Designing a nanobody against Stage III sporulation protein D

The target was Stage III sporulation protein D from Eubacteriales, or possibly one domain of it: MERNIERILREARYVLENKCTVREGAKKFGVSKSTFHADITYKLKDVDKETYEKVQRLMDYHFSIRHLRGGEATKRKYKQSKTPV

The starting binder was this nanobody: QVQLVESGGGLVQAGGSLRLACIASGRTFSELDMAWFRQAPGKEREFVAAIDDDGDDIYYGESVKGRFTISRDNAKNTVYLQMNRLKPEDTAVYFCAASEYYAPDPYNPGLYDFWGQGTQVTVSS

Predicted complex (target, then binder):
Amino acid sequence: MERNIERILREARYVLENKCTVREGAKKFGVSKSTFHADITYKLKDVDKETYEKVQRLMDYHFSIRHLRGGEATKRKYKQSKTPV
Amino acid sequence: QVQLVESGGGLVQAGGSLRLACIASGRTFSELDMAWFRQAPGKEREFVAAIDDDGDDIYYGESVKGRFTISRDNAKNTVYLQMNRLKPEDTAVYFCAASEYYAPDPYNPGLYDFWGQGTQVTVSS
Repeated sequence: MERNIERILREARYVLENKCTVREGAKKFGVSKSTFHADITYKLKDVDKETYEKVQRLMDYHFSIRHLRGGEATKRKYKQSKTPV
Repeated sequence: QVQLVESGGGLVQAGGSLRLACIASGRTFSELDMAWFRQAPGKEREFVAAIDDDGDDIYYGESVKGRFTISRDNAKNTVYLQMNRLKPEDTAVYFCAASEYYAPDPYNPGLYDFWGQGTQVTVSS
């Protein structure tokens, strides 16, 4: 229980400080993407709701610009880098 | 840009097996989350199976769980759907789909940005 809480908080802090995606965070912490996603969503919500809300806004932002980050860079460039936290 | 080409569909008797393949080109396959969806005439597109970019996370629709197996071969840029104990209800066009972003809700077709043209699977009784 407490070891999981420490990992969850470290993952959340890393996400907020580095504005990282789930793929990037999972690689950093050596866990599967589904484990990392669960850690920073519903597990984090049970640990620290305020931090969860910040992380969730960042995840929503990453999704909204996914075409600009990946293979959709041909005609579209976002006007500014915007993080919801 | 990602291009997806499905193959392996056809006509098969109930109880039989088919193996679908989907070959991806134009992007690094090892960074794609992959899925199979299907659509029968007059019905909405239904989630079948999904596998994430490195194979750590695998998901199945309830109607195919235990009968279908999704797998991937990153060296061949290919995702497979092994379909066993086929039923007439499995008759549909099967579509391969891909996302360059992690798809935390693999059941939602709106999370996939790239789609193949589909391959017909017909299961006769």

Residues are numbered sequentially along each chain, not by an antibody scheme. Every structure and outcome described here was computed, and none has been confirmed by experiment.

The site was mostly helical and rich in basic side chains. At the start, the binder's Asp33 in CDR1 paired with target Arg23, and aspartates 52, 53 and 54 in CDR2 gathered around target Lys33. From CDR3, Tyr101 lay against target Thr21, His62, Phe63 and Arg66, Tyr102 lay against target Val22, Lys33 and His37, and Asp113 paired with target Arg66. Each step was made on the best design so far, the current lead, and compared with it.

The first step changed the binder's phenylalanine 114 to tyrosine, and predicted binding stayed about the same. This CDR3 phenylalanine had no steady contact with the target, and the tyrosine only grazed target Glu72. Elsewhere, binder Asp53 stopped resting against target Arg23. The added hydroxyl seemed to have little to do, and the starting design remained the lead.

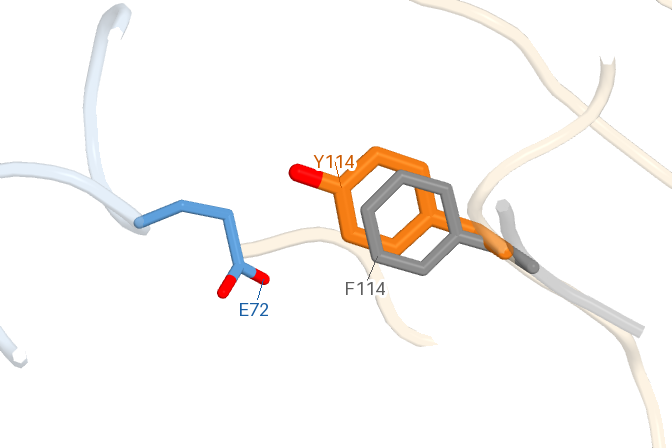
Phenylalanine 114 to tyrosine is shown near target Glu72, with the old side chain gray, the new one orange and the target's residues blue. In every panel, a dashed line is a polar contact in that particular model; some don't hold up in repeat predictions, and the text doesn't count them.

Next came arginine 27 to serine together with leucine 111 to isoleucine. The pair was predicted to be tolerated, with no gain, and was not kept. In CDR1, Arg27 had hydrogen bonded to the backbone of target Gly70, and in CDR3, Leu111 had leaned on target Phe63. Neither replacement held a steady contact, which suggested that the interface depended little on those interactions.

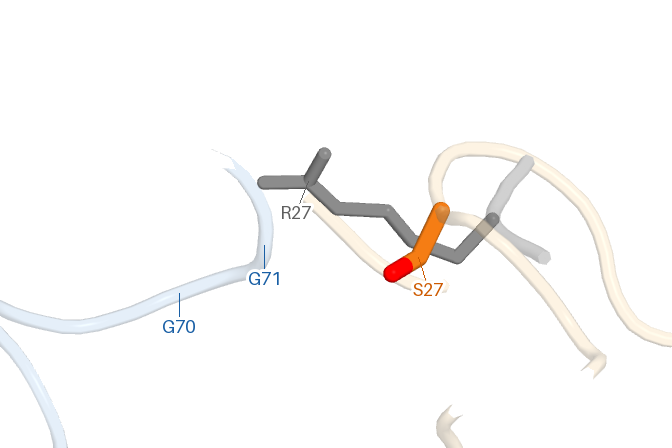
Arginine 27 to serine is shown with target Gly70 and Gly71.

Changing aspartate 56 to histidine left the design about as likely to bind, by the model, so the lead stood. Both side chains rested against target Ser32 from CDR2. The aspartate had made no salt bridge, which may be why its charge could be spared.

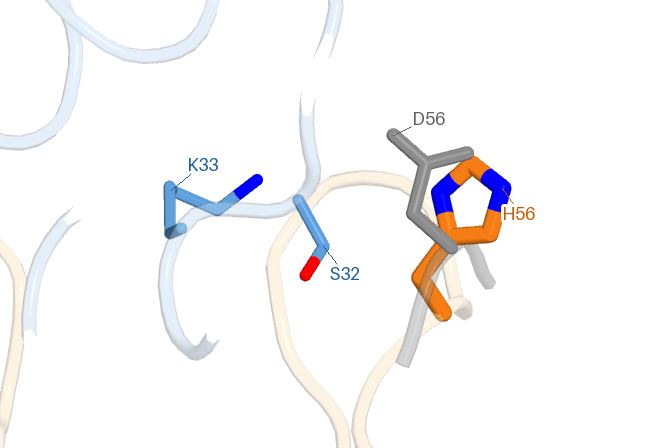
Aspartate 56 to histidine is shown with target Ser32 and Lys33.

The fourth step combined threonine 28 to proline, aspartate 57 to glutamate and serine 99 to isoleucine. Predicted binding was much stronger. Position 28 in CDR1 had no lasting contact before or after. In CDR2, Glu57 kept the aspartate's packing and hydrogen bonds with target Ser34 and, being one carbon longer, also reached the backbone of target Lys33. In CDR3, Ser99 had only brushed target Arg23, whereas Ile99 settled against target Arg66, whose long aliphatic stem can suit a nonpolar neighbour.

Binder Arg27 also gained a hydrogen bond to the backbone of target His67, and binder Glu31 gained one to target Thr74, while the backbone of binder Glu100 lost its bond to target Arg23. Longer reach and added packing were both plausible reasons for the gain, but no change was tested alone. All three went into the new lead.

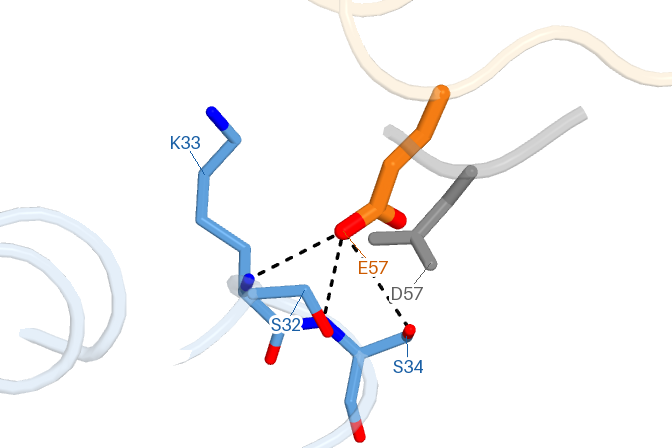
Aspartate 57 to glutamate is shown with target Ser32, Lys33 and Ser34.

Glutamate 31 to aspartate, tyrosine 59 to phenylalanine and tyrosine 102 to arginine were then made together. They were predicted to be severely damaging and were dropped. In the lead, Glu31 of CDR1 had touched target Arg23, Gly70, Gly71 and Thr74, Tyr59 of CDR2 had skimmed target Ser34, and Tyr102 had covered target Val22, Lys33 and His37. The variant could not be placed reliably on the target, so there were no new contacts to read. An arginine beside Lys33 might have been repelled, but the blame could not be divided among the changes.

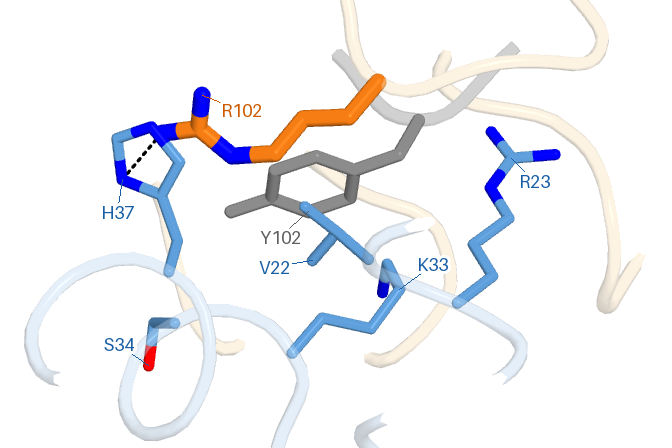
Tyrosine 102 to arginine is shown with target Val22, Arg23, Lys33, Ser34 and His37.

With aspartate 113 to glycine, predicted binding was weaker, and the lead kept its aspartate. Glycine has no side chain to offer, so the salt bridge to target Arg66 disappeared. Binder Glu100 came to rest on that arginine, apparently without making up the loss, and binder Glu31 lost its hydrogen bond to target Thr74.

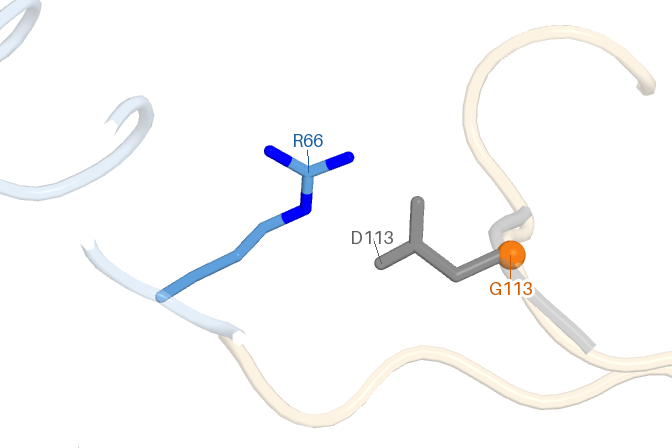
Aspartate 113 to glycine is shown with target Arg66.

The seventh step paired arginine 27 to threonine with proline 104 to serine, and it was predicted to improve binding. Thr27 gave up the arginine's hydrogen bond to the backbone of target His67 and made only glancing contact with target Gly70 and Thr74. In CDR3, Ser104 sat against target His37 as the proline had. Binder Tyr101 picked up packing with target Arg69, and binder Glu31 lost its bond to target Thr74. These contacts did not readily explain the gain. Both changes were carried forward.

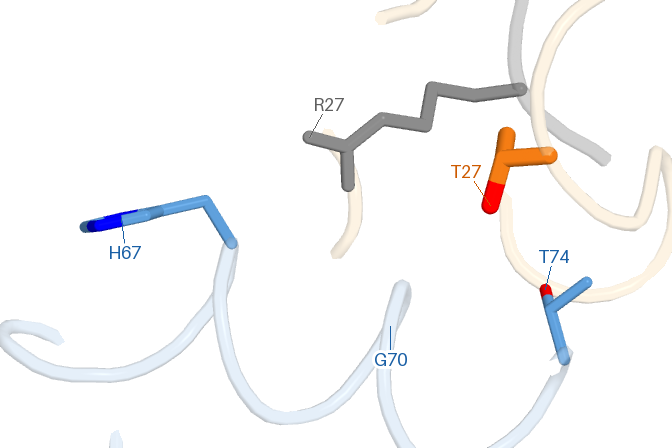
Arginine 27 to threonine is shown with target His67, Gly70 and Thr74.

Then came threonine 27 to isoleucine, aspartate 52 to lysine and aspartate 113 to histidine. By the model, this design was far less likely to bind, and the current lead stayed. Thr27 had been at the fringe of the interface, but Asp52 had formed a salt bridge with target Lys33, and Asp113 with target Arg66. No trustworthy arrangement of the new complex emerged. Removing those acids and setting a lysine opposite a lysine probably spoiled the charge match, though the changes were not separated.

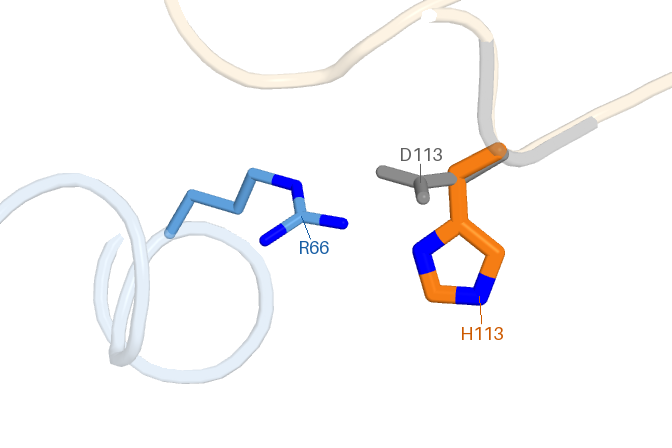
Aspartate 113 to histidine is shown with target Arg66, with the variant laid onto the earlier design's pose.

Leucine 111 to methionine, made alone, was predicted to be advantageous and entered the lead. The leucine had packed against target Phe63, yet the methionine met that ring only lightly. Meanwhile binder Glu57 gained a hydrogen bond to target Ser32, and binder Tyr101 lost its contact with target Arg69. The local contact did not account for the result. Perhaps the flexible, unbranched side chain let the rest of the interface settle differently.

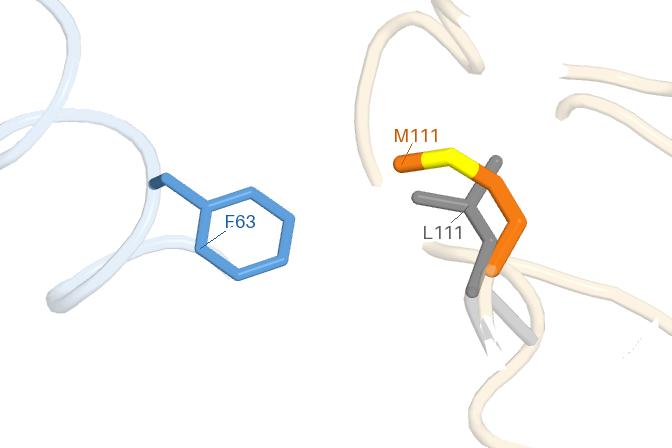
Leucine 111 to methionine is shown with target Phe63.

The tenth step returned threonine 27 to arginine, and predicted binding was essentially unchanged. Thr27 by now had no steady partner. The arginine recovered its hydrogen bond to the backbone of target His67, while binder Glu31 lost a salt bridge to target Arg23. The threonine stayed. This indifference hinted that Ser104 had mattered more in the seventh step, although the surrounding design had since changed.

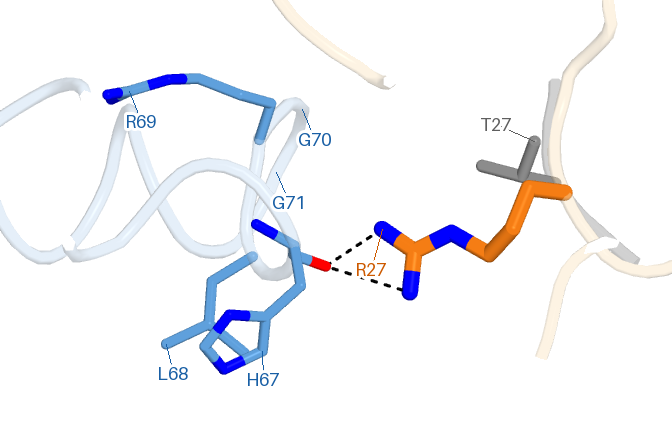
Threonine 27 to arginine is shown with the target stretch from His67 to Gly71.

Aspartate 53 to asparagine, tyrosine 102 to tryptophan and phenylalanine 114 to tyrosine followed as a group. They were predicted to impair binding and were not adopted. Asn53 still lay against target Arg23 but, being neutral, lost the salt bridges to target Arg23 and Lys33. Trp102 kept the tyrosine's neighbours and added target Ser34, while binder Ser104 lost touch with target His37. Position 114 had no steady contact either way. Lost charge and added bulk were both candidate causes.

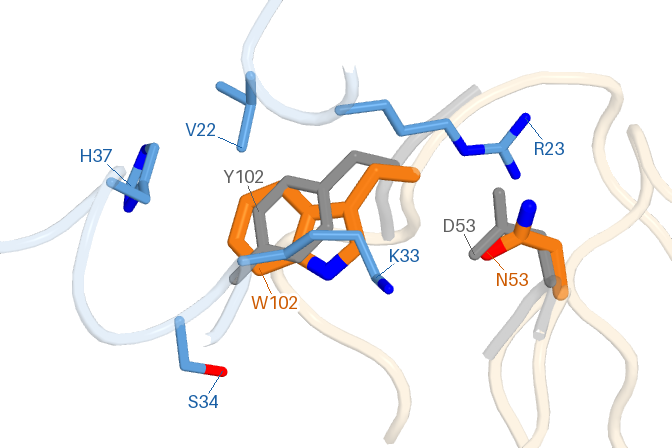
Tyrosine 102 to tryptophan and aspartate 53 to asparagine are shown with target Val22, Arg23, Lys33, Ser34 and His37.

When tyrosine 102 to tryptophan was made by itself, predicted binding was much weaker than the current lead's, and the tyrosine stayed. Again the larger ring touched target Ser34 as well as Val22, Lys33 and His37, and again binder Ser104 parted from His37. Binder Tyr101 gained contact with target Arg69. The indole may have been too bulky for this spot, since touching more residues need not mean fitting better. The contacts did not reveal why it fared worse alone than in the preceding group.

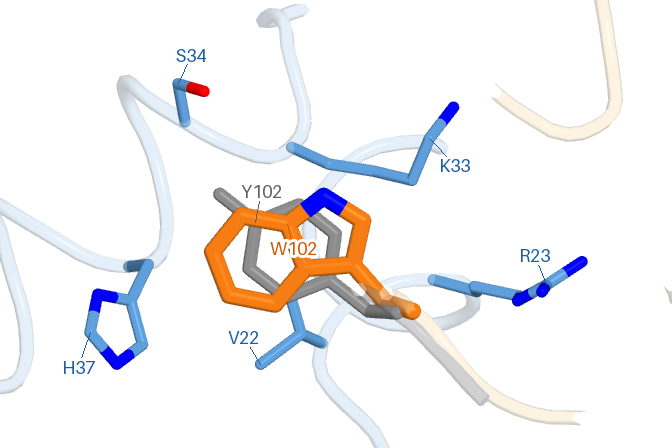
Tyrosine 102 to tryptophan is shown with target Val22, Arg23, Lys33, Ser34 and His37.

Changing glutamate 57 to glutamine made the design less likely to bind, by the model, and it was set aside. Gln57 kept its packing and a hydrogen bond with target Ser34, but lost the bonds to target Ser32 and to the backbone of Lys33 and Ser34. The side chains are nearly the same size, so the difference probably lay in the carboxylate, whose charged oxygens are well suited to accepting hydrogen bonds from backbone amides and serine hydroxyls.

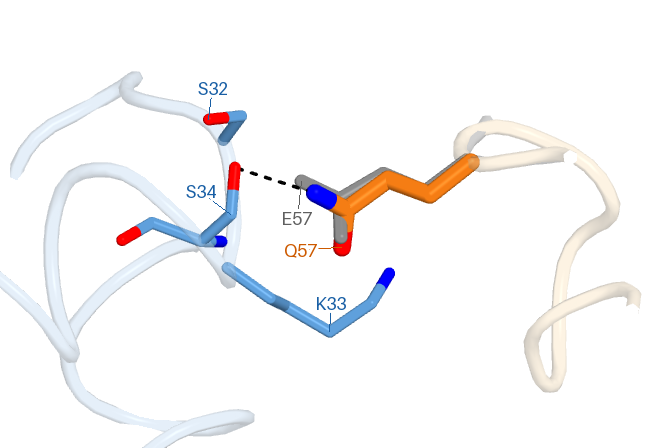
Glutamate 57 to glutamine is shown with target Ser32, Lys33 and Ser34.

The fourteenth step, aspartate 53 to tryptophan, was predicted to impair binding greatly, leaving the lead as it was. The aspartate had formed salt bridges with both Arg23 and Lys33 of the target. The tryptophan lay against the same residues but could not answer their charge, and its broad surface appeared to be a poor substitute.

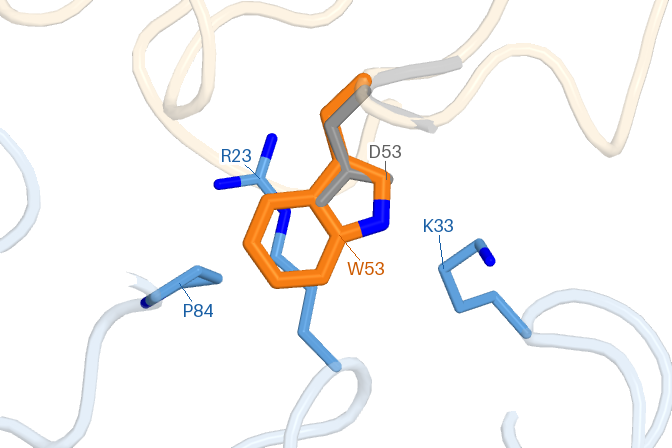
Aspartate 53 to tryptophan is shown with target Arg23, Lys33 and Pro84.

After that, aspartate 33 to glutamate was predicted to be highly damaging and was not kept. The salt bridge to target Arg23 survived, but other contacts shifted. Binder Glu57 lost its hydrogen bonds to target Ser32 and the Lys33 backbone, while binder Tyr101 gained a bond to the backbone of target Val22 and contact with target Arg69. One reading was that making room for the extra carbon nudged the binder out of position, so that length mattered even with the charge preserved.

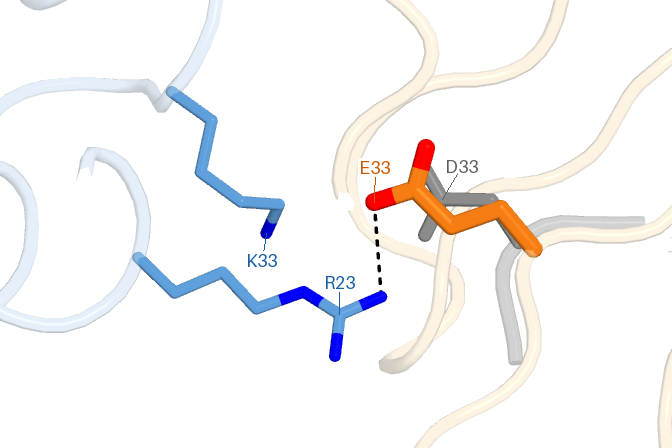
Aspartate 33 to glutamate is shown with target Arg23 and Lys33.

Aspartate 113 to asparagine gave much weaker predicted binding, and the current lead held. Asn113 hydrogen bonded to target Arg66 and rested on target His67, but the salt bridge was gone, as was the one between binder Glu31 and target Arg23. Taken with the earlier glycine, this pointed to negative charge as the useful property at position 113.

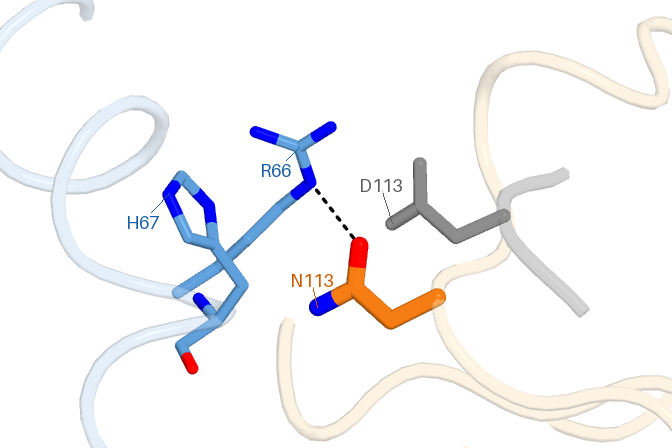
Aspartate 113 to asparagine is shown with target Arg66 and His67.

With tyrosine 101 to aspartate, the model found the design less likely to bind, and the change was dropped. Asp101 kept the backbone hydrogen bond to target Arg23 and the contact with target Arg66, and it formed a salt bridge with target Arg69. It lost the ring's packing against target Thr21, His62 and Phe63. Binder Met111 closed in on Phe63, and binder Glu57 lost its bond to target Ser32. Even on this basic target, a new charge pair did not seem to repay the loss of a well-placed aromatic ring.

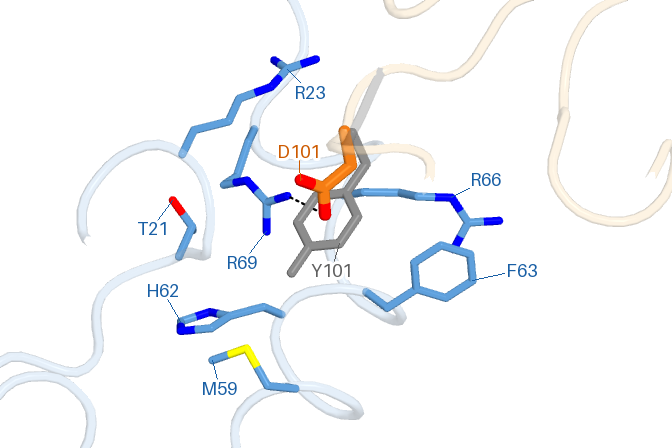
Tyrosine 101 to aspartate is shown with target Thr21, Arg23, Met59, His62, Phe63, Arg66 and Arg69.

Serine 104 to leucine was predicted to impair binding, so the serine remained. Both residues sat against target His37. With leucine, binder Tyr102 gained a hydrogen bond to the backbone of target Ser34, and binder Glu57 lost its bond to target Ser32. Since proline had also reached His37, that contact alone could not tell the variants apart. A small, polar residue may simply have suited the loop better.

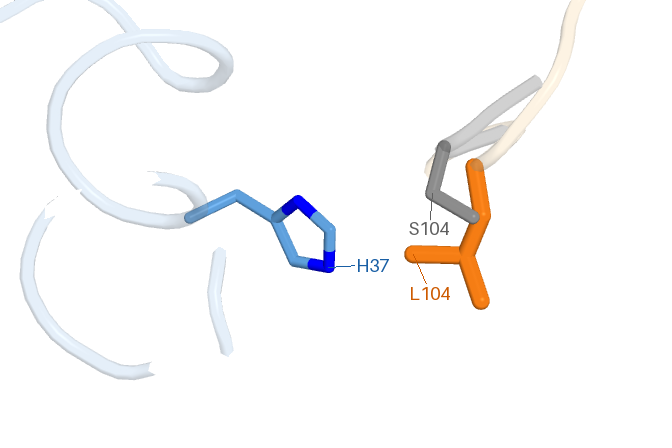
Serine 104 to leucine is shown with target His37.

The nineteenth step joined aspartate 33 to glutamine with glutamate 57 to tyrosine. Predicted binding was far weaker, and neither change was kept. Asp33 had paired with target Arg23, and Glu57 had hydrogen bonded along target Ser32, Lys33 and Ser34. With both carboxylates gone, the model found no convincing placement for the binder. Each position had already been sensitive to a gentler change, so either could have contributed.

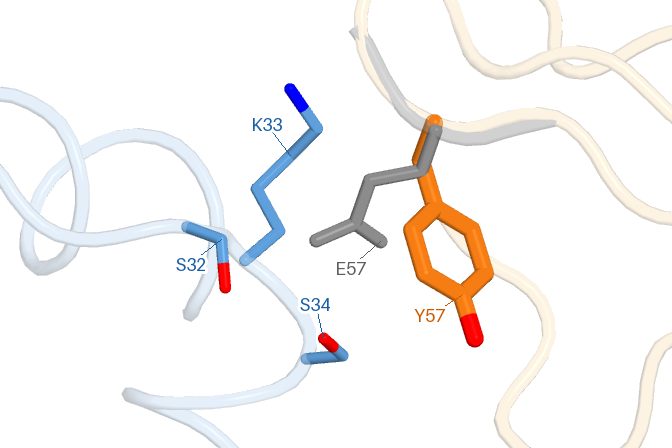
Glutamate 57 to tyrosine is shown with target Ser32, Lys33 and Ser34, with the variant laid onto the earlier design's pose.

The best design overall was the lead from the ninth step, which differed from the start by Thr27, Pro28, Glu57, Ile99, Ser104 and Met111. Its predicted binding was much stronger than the starting design's, and its interface was modelled with moderate confidence.

Its sequence was: QVQLVESGGGLVQAGGSLRLACIASGTPFSELDMAWFRQAPGKEREFVAAIDDDGDEIYYGESVKGRFTISRDNAKNTVYLQMNRLKPEDTAVYFCAAIEYYASDPYNPGMYDFWGQGTQVTVSS

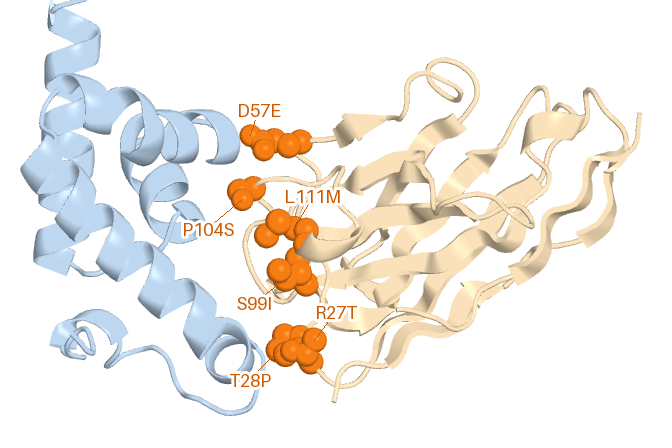
The whole final complex is shown with the target pale blue, the binder pale orange and the side chains that differ from the start as orange spheres.

What, then, did this target want from a binder? The predictions favored acidic side chains set precisely against its basic ones. Binder Glu31, Asp33 and Asp53 met target Arg23, binder Asp52, Asp53 and Asp54 met target Lys33, and binder Asp113 met target Arg66. Single changes supported a short acid at position 33, negative charge at 53 and 113, and a carboxylate at 57, where glutamate hydrogen bonded along target Ser32 to Ser34.

In CDR3, the predictions favored tyrosine at 101, against target His62 and Phe63, and tyrosine at 102, against target Val22 and His37. They also preferred serine to leucine at 104 and methionine to leucine at 111. Binder Ile99 added nonpolar packing with target Phe63 and Arg66, though its own contribution was never isolated, and positions 27, 56 and 114 looked comparatively forgiving. The changes to avoid, by the model, were neutralizing the paired acids, lengthening Asp33, trading the ring at 101 for a charge, and adding bulk at 102 or 104.